Engineer: The target is a two-component response regulator from Erythrobacteraceae, possibly just one domain of it. Its sequence is: MKPRILLLEDEPLILMDLELSAEDLGCEPVLATRVDDALDVLEKDHDIAVAVLDFTLPENCNCIPVARELERRAVPYLLHSGDLDRLREAIRSLDAPIIPKPANGRTVIERAIGLIQREPQPT

The starting minibinder is: MSYSNFTKKEQEIIERFEFILKNQKSNKEEDLEIIKKILRKLPERNKDLYEYGKDIFIKYIGK

Here is the predicted structure of the unmutated complex.
């Protein structure tokens, strides 16, 4: 069974690059463009193996609620974010790897897959 | 749509690619680089998909 990877990204080109990269690397991508959509996925899909979260989302939203839910479920995730200097304080509240934008979608997915191999977080 | 040799998934890929490119407001270098990376992923799926993707690129980005 292919690992299911949650991709939270609102920019259509970036999301498509991530989606196709995930498929190429043997994952099943699950797409979300908004925090509400991502939370809904997590509520309904207990088989998410790893997530890639864009930190900054439209309308001054951020990925923190999604990151907290992933942490609660012991699902590994990474942050794929621009403007890291401005967002540094908020990002420090999260204990996750960070890949600065821009990044090759394949590279992002490869790193996300590597988190699965490190075992789930302890309870 | 006349994509007679495309699977349903492949049809969705090309339709989504066309929709995105049709709605691009600017051709920033970052966006062009991503578009090219997406194009390079198509031949492994279907070489005809890649040819069609190149036609879409020329239509909306070329010139």
């Amino acid at each position: 069974m292919k690992p299911r990877i949650l991709l939270l990204e609102d920019e259509p080109l970036i999301l498509m690059d991530l989606e196709l990269s995930a498929e190429d690397l043997g994952c099943e991508p699950v797409l979300a463009t908004r925090v509400d959509d991502a939370l809904d996925v997590l509520e309904k899909d207990h088989d998410i193996a790893v997530a890639v979260l864009d930190f900054t989302l439209p309308e001054n939203c951020n990925c923190i609620p999604v990151a907290r839910e992933l942490e609660r479920r012991a699902v590994p995730y990474l942050l794929h974010s621009g403007d890291l200097d401005r967002l540094r304080e908020a990002i420090r509240s999260l204990d996750a790897p960070i890949i600065p934008k821009p990044a090759n979608g394949r590279t992002v997915i490869e790193r996300a897959i590597g988190l699965i191999q490190r075992e789930p977080q302890p309870t | 749509m006349s994509y007679s040799n495309f699977t349903k998934k492949e049809q969705e890929i090309i339709e989504r690619f066309e929709f995105i490119l049709k709605n691009q407001k600017s051709n920033k270098e970052e966006d062009l680089e991503i578009i090219k990376k997406i194009l390079r992923k198509l031949p492994e799926r279907n070489k005809d998909l890649y040819e069609y993707g190149k036609d879409i690129f020329i239509k909306y980005i070329g010139k």

What is the site like?

Analyst: It is mostly helical, with the target's nonpolar P12, L13, I14, M16 and L20 set among acidic D17, E19, E23 and D24, and loops nearby carrying E11, P102 and N104. All structures and outcomes here are computed, not measured.

Engineer: The first step changes the binder's F to S at position 19, in helix 1, where it has no lasting contact with the target. Is that a stronger or weaker candidate?

Analyst: Much weaker, by prediction, with no reliable placement on the target. Contacts don't explain this; the ring may support the binder's own fold.

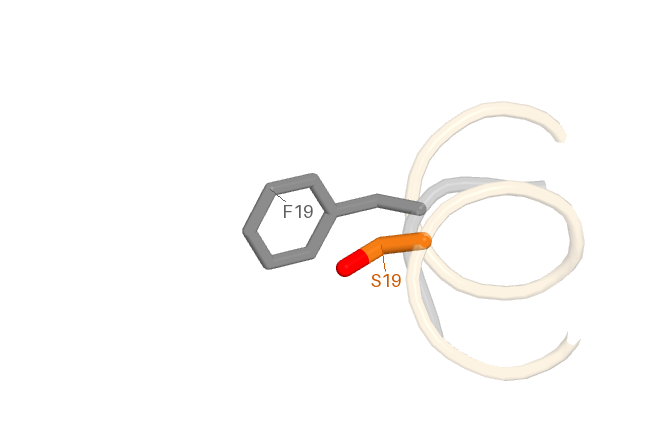
F to S at position 19, overlaid on the earlier pose, with old side chains gray, new ones orange and target residues blue, though none is near enough to appear here. Only one of the repeated predictions is pictured each time, with dashes for its possible hydrogen bonds; the discussion ignores those that don't recur across predictions.

Engineer: I38, in helix 2, rests against the target's M16 and D17. Is the interaction reinforced by I to M at position 38?

Analyst: No, it is predicted to be badly undermined, and no convincing pose emerges. Longer, more flexible methionine may fit poorly where branched isoleucine sits.

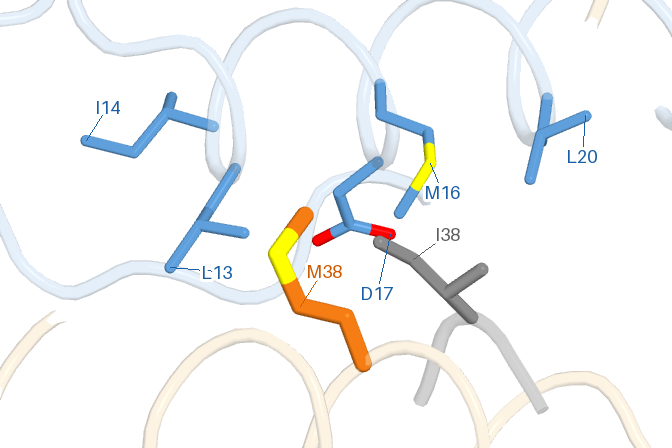
I to M at position 38, near the target's L13, M16 and D17.

Engineer: R16, in helix 1, lies against the target's M16 and forms a salt bridge with E19. What would you expect from R to L at position 16?

Analyst: Probably far weaker binding, as the modelled placement becomes uncertain. Leucine cannot pair with E19, a likely cause.

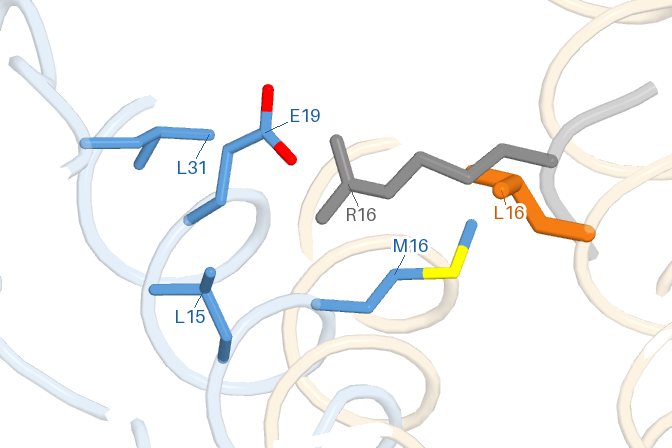
R to L at position 16, overlaid on the earlier pose beside the target's M16 and E19.

Engineer: K37, in helix 2, just grazes the target's N104. Does K to N at position 37 make a stronger or weaker candidate?

Analyst: Stronger, the prediction says, so it becomes the incumbent, the design to beat. N37 only brushes the target's D17 and N104, while the binder's I34 gains contact with I14. The shorter side chain may let helix 2 settle better.

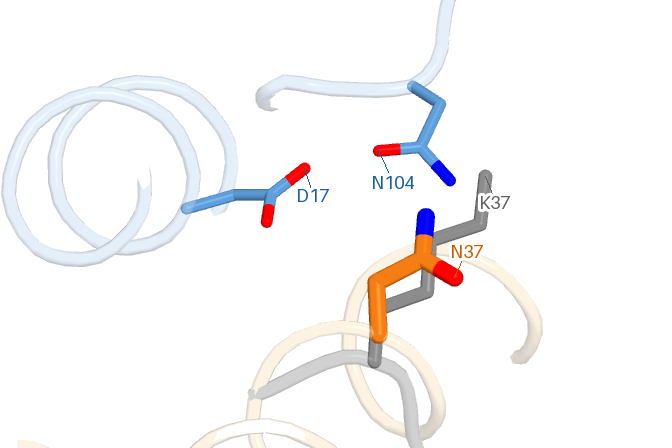
K to N at position 37, with the target's D17 and N104.

Engineer: Is the interaction reinforced by R to Y at position 16, replacing the arginine that meets the target's M16 and E19?

Analyst: No, likely undermined severely in the model. Y16 lies against the target's P12 and M16, and the binder's R45 adds packing with E23, but the bridge to E19 is gone. Extra packing apparently cannot replace it.

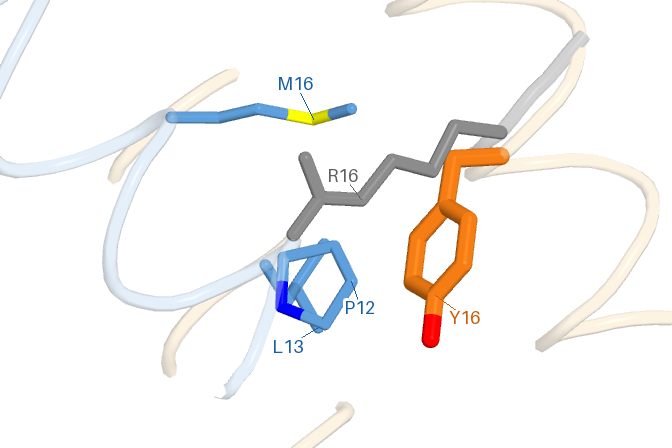
R to Y at position 16, with the old binder overlaid on the new pose near the target's P12, L13 and M16.

Engineer: Next come I to E at position 34 and R to L at position 45. I34, in helix 2, touches the target's L13, I14 and D17. R45, in a loop, lies along L20, hydrogen-bonds to its backbone and pairs with E23 and D24. What happens?

Analyst: Predicted binding falls sharply. The pose changes, and neither new residue keeps hold of the target. An acid near D17 and the loss of arginine's charge could both hurt, but their effects can't be separated.

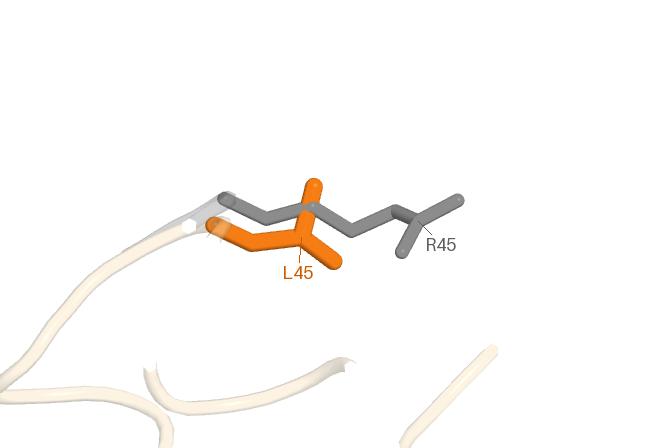
R to L at position 45, with the old binder overlaid on the new pose and no target residue in range.

Engineer: The binder's F17, in helix 1, touches the target's M16, and I35, in helix 2, touches L13. Stronger or weaker with F to S at position 17 and I to V at position 35?

Analyst: Far weaker, as modelled, with no dependable pose. Both changes shrink side chains covering the nonpolar patch, so either could be responsible.

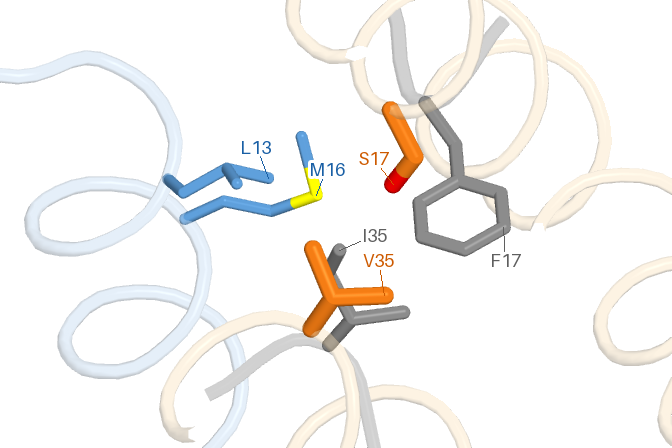
F to S at position 17 and I to V at position 35, with the target's L13 and M16.

Engineer: I20, in helix 1, nestles against the target's P12, L13 and M16. Does I to V at position 20 reinforce the interaction?

Analyst: No, it is predicted to undermine it. V20 keeps P12 and L13 but misses M16. The binder's I34 also loses the target's I14, and R45 its packing against L20. Valine seems too short to fill this space.

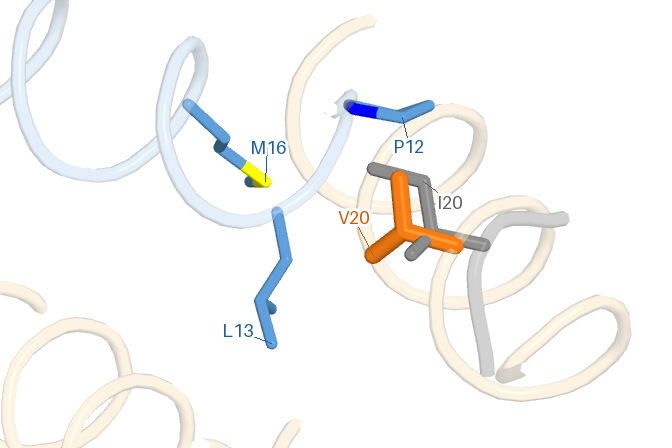
I to V at position 20, with the target's P12, L13 and M16.

Engineer: What about R to V at position 16 with I to M at position 20? The old residues share the target's M16, with arginine also reaching E19, and isoleucine P12 and L13.

Analyst: Expect much weaker binding; the model finds no trustworthy pose. Losing the charge fits the earlier results at position 16, so methionine's part is unclear.

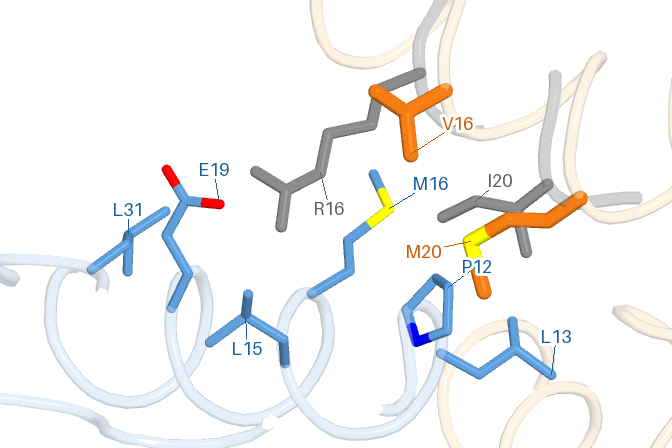
R to V at position 16 and I to M at position 20, overlaid on the earlier pose near the target's P12, L13, M16 and E19.

Engineer: Now R to K at position 16 with I to T at position 34. Arginine meets the target's M16 and E19, isoleucine its L13, I14 and D17. Stronger or weaker?

Analyst: Stronger in the prediction, and both changes join the incumbent. K16 retains M16 and the E19 bridge, while T34 keeps L13 and I14 but leaves D17. The binder's N37 and K41 now hydrogen-bond to the target's N104, although R45 stops packing against L20. Those new bonds may explain the gain, which can't be assigned to either change alone.

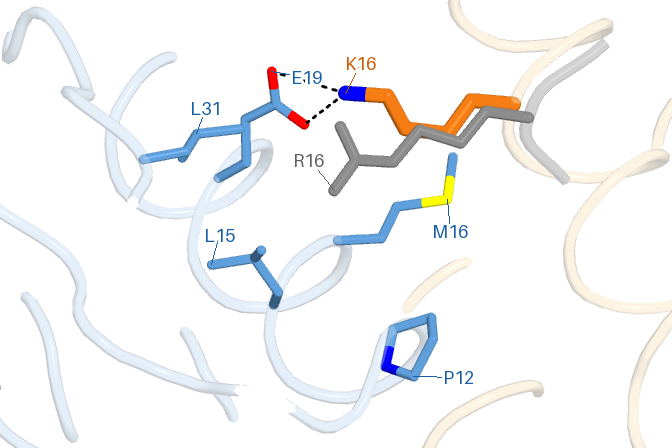
R to K at position 16, with the target's M16 and E19.

Engineer: The binder's S26 is in a loop, without persistent target contact. Does S to E at position 26 reinforce binding?

Analyst: No, the prediction is about level, and the incumbent stays. Glutamate doesn't engage the target either.

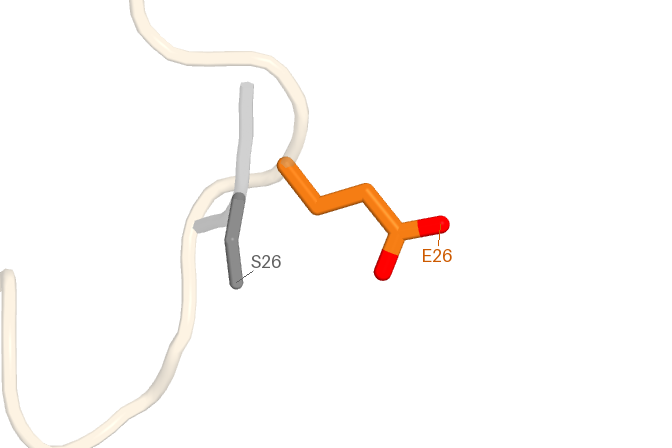
S to E at position 26, with no target residue nearby.

Engineer: What would you expect from E to V at position 12, a helix 1 residue that stays off the target?

Analyst: Probably nothing, going by the model, so it isn't kept. Valine also stays clear, and the binder's K9 loses its bridge to the target's E23 without evident cost.

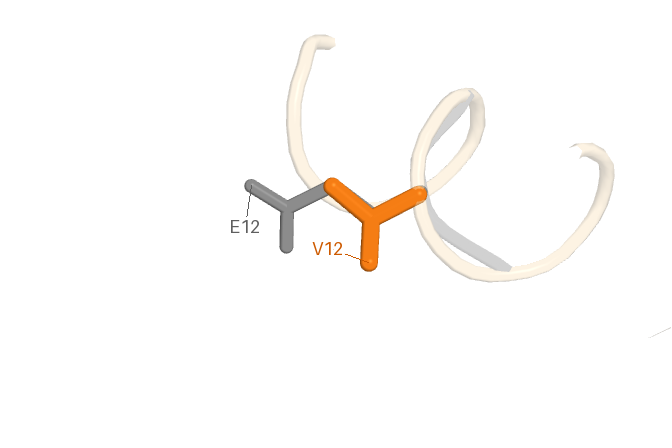
E to V at position 12, with no target residue in range.

Engineer: Take F to L at position 17 with E to Y at position 30. F17 rests against the target's M16, and E30, in helix 2, skims P102. Stronger or weaker?

Analyst: Weaker, by prediction. L17 still meets M16, and Y30 hydrogen-bonds to the target's E11. The binder's R45 regains packing with L20, while K9 loses E23. Leucine may cover M16 less well than the ring, but neither change is isolated.

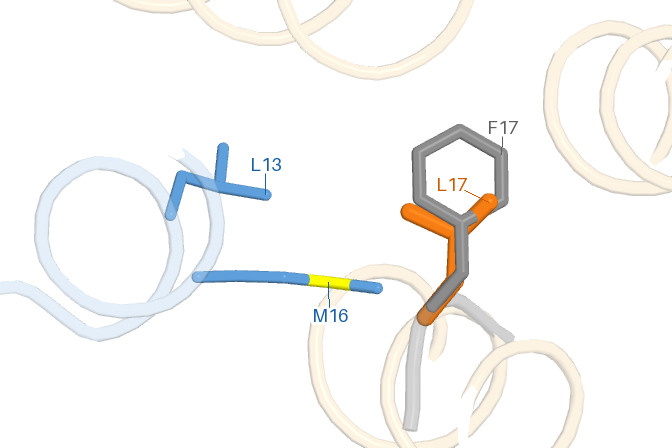
F to L at position 17, with the target's L13 and M16.

Engineer: The binder's E33 and R40, both in helix 2, have no regular target partners. Is the interaction reinforced by E to I at position 33 with R to D at position 40?

Analyst: Yes, likely reinforced according to the model, and both carry forward. Neither new residue engages the target, so contacts offer no explanation. An effect on the binder's own helix is possible.

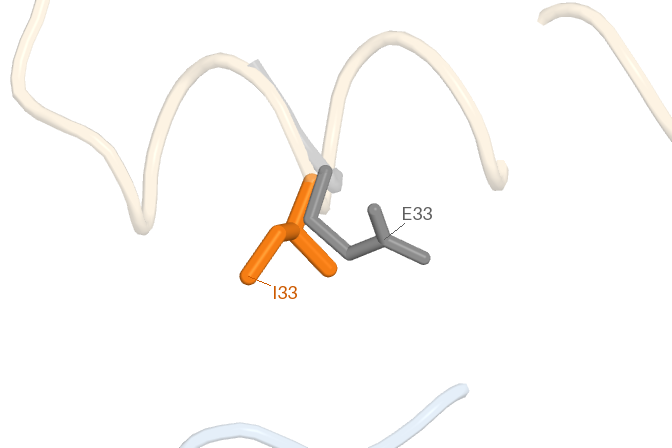
E to I at position 33, with no target residue close by.

Engineer: On this incumbent, what does E to V at position 12 do? That glutamate still has no target partner.

Analyst: Again, predicted binding hardly moves, and the change is left out. Valine remains outside the interface.

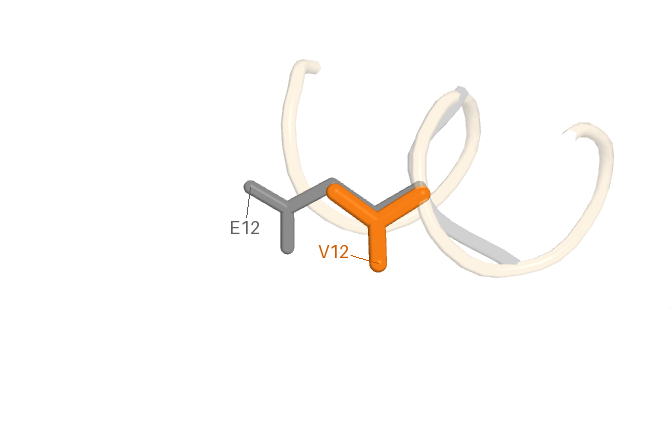
E to V at position 12, out of range of target residues.

Engineer: I56, in helix 3, has no sustained target contact. Stronger or weaker with I to L at position 56?

Analyst: Neither; the prediction looks equivalent, and the incumbent stands. Leucine is similarly nonpolar and likewise stays off the target.

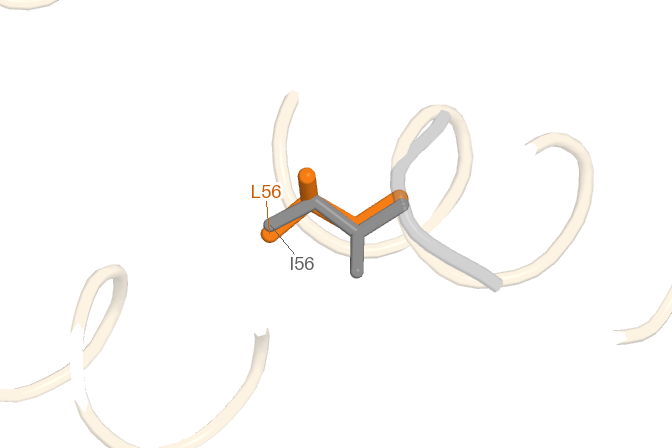
I to L at position 56, with no target residue nearby.

Engineer: Do K to F at position 16 and E to F at position 30 reinforce binding? Lysine meets the target's M16 and E19; glutamate lightly touches P102.

Analyst: No, they are predicted to undermine it. F16 keeps M16 but loses the salt bridge, and F30 finds no partner. The missing charge is again the suspect, though position 30 may contribute.

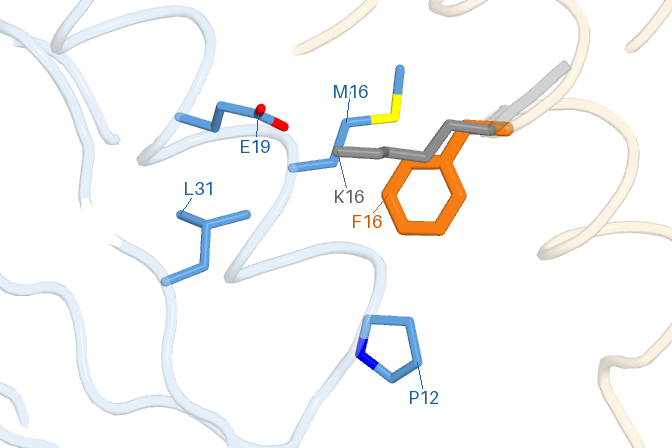
K to F at position 16, with the target's M16 and E19.

Engineer: What would you expect from F to M at position 17 with R to Q at position 45? F17 touches the target's M16, while R45 bonds to the L20 backbone and pairs with E23 and D24.

Analyst: A large drop in predicted binding, with no credible pose. Glutamine cannot form salt bridges and methionine lacks the ring; either loss could matter.

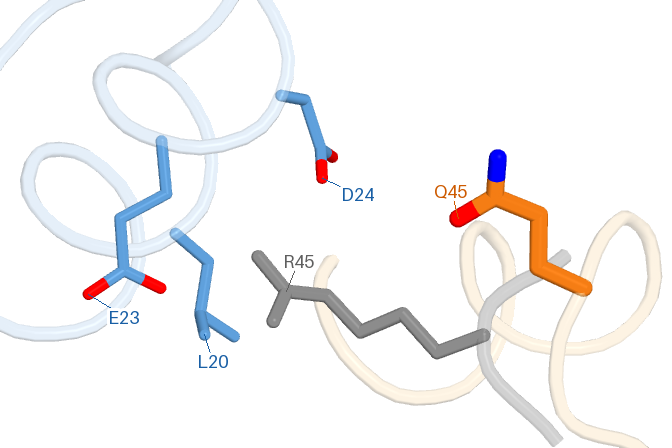
R to Q at position 45, overlaid on the earlier pose beside the target's L20, E23 and D24.

Engineer: Which design comes out best?

Analyst: The one carrying K to N at position 37, R to K at 16, I to T at 34, E to I at 33 and R to D at 40. It is predicted to bind far better than the start, with a confidently modelled interface. Its sequence is: MSYSNFTKKEQEIIEKFEFILKNQKSNKEEDLITIKNILDKLPERNKDLYEYGKDIFIKYIGK

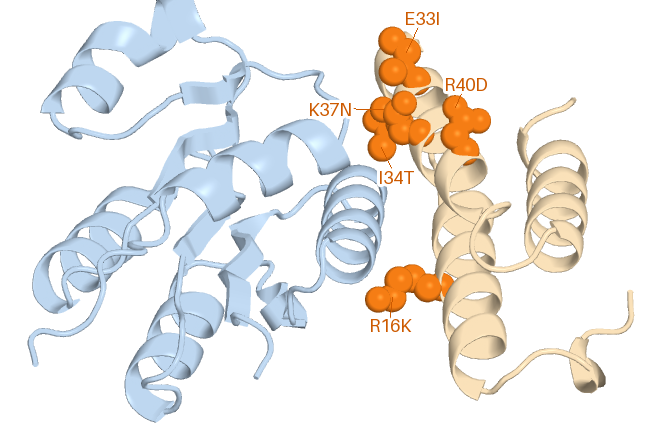
The final complex, with the target pale blue, the binder pale orange and the changed side chains as orange spheres.

Engineer: So what does this target want from a binder?

Analyst: The predictions favor a nonpolar center ringed by positive charge. The binder's F17, I20, I35 and I38 cover the target's P12, L13 and M16, and its I13 covers L20. Isoleucine is preferred over valine at 20 and over methionine at 38, while threonine is accommodated at 34.

Around that center, they favor lysine or arginine at 16 for the target's E19, K41 for D17, and R45 for E23 and D24, with polar N37 and K41 bonding to N104. The binder's K9 also reaches E23 but seems less important.

They disfavor uncharged residues at 16, and shrinking the binder's F19 to serine even though it lies outside the interface. Replacing its F17 or R45 also looks risky, although those changes only ever appear in pairs.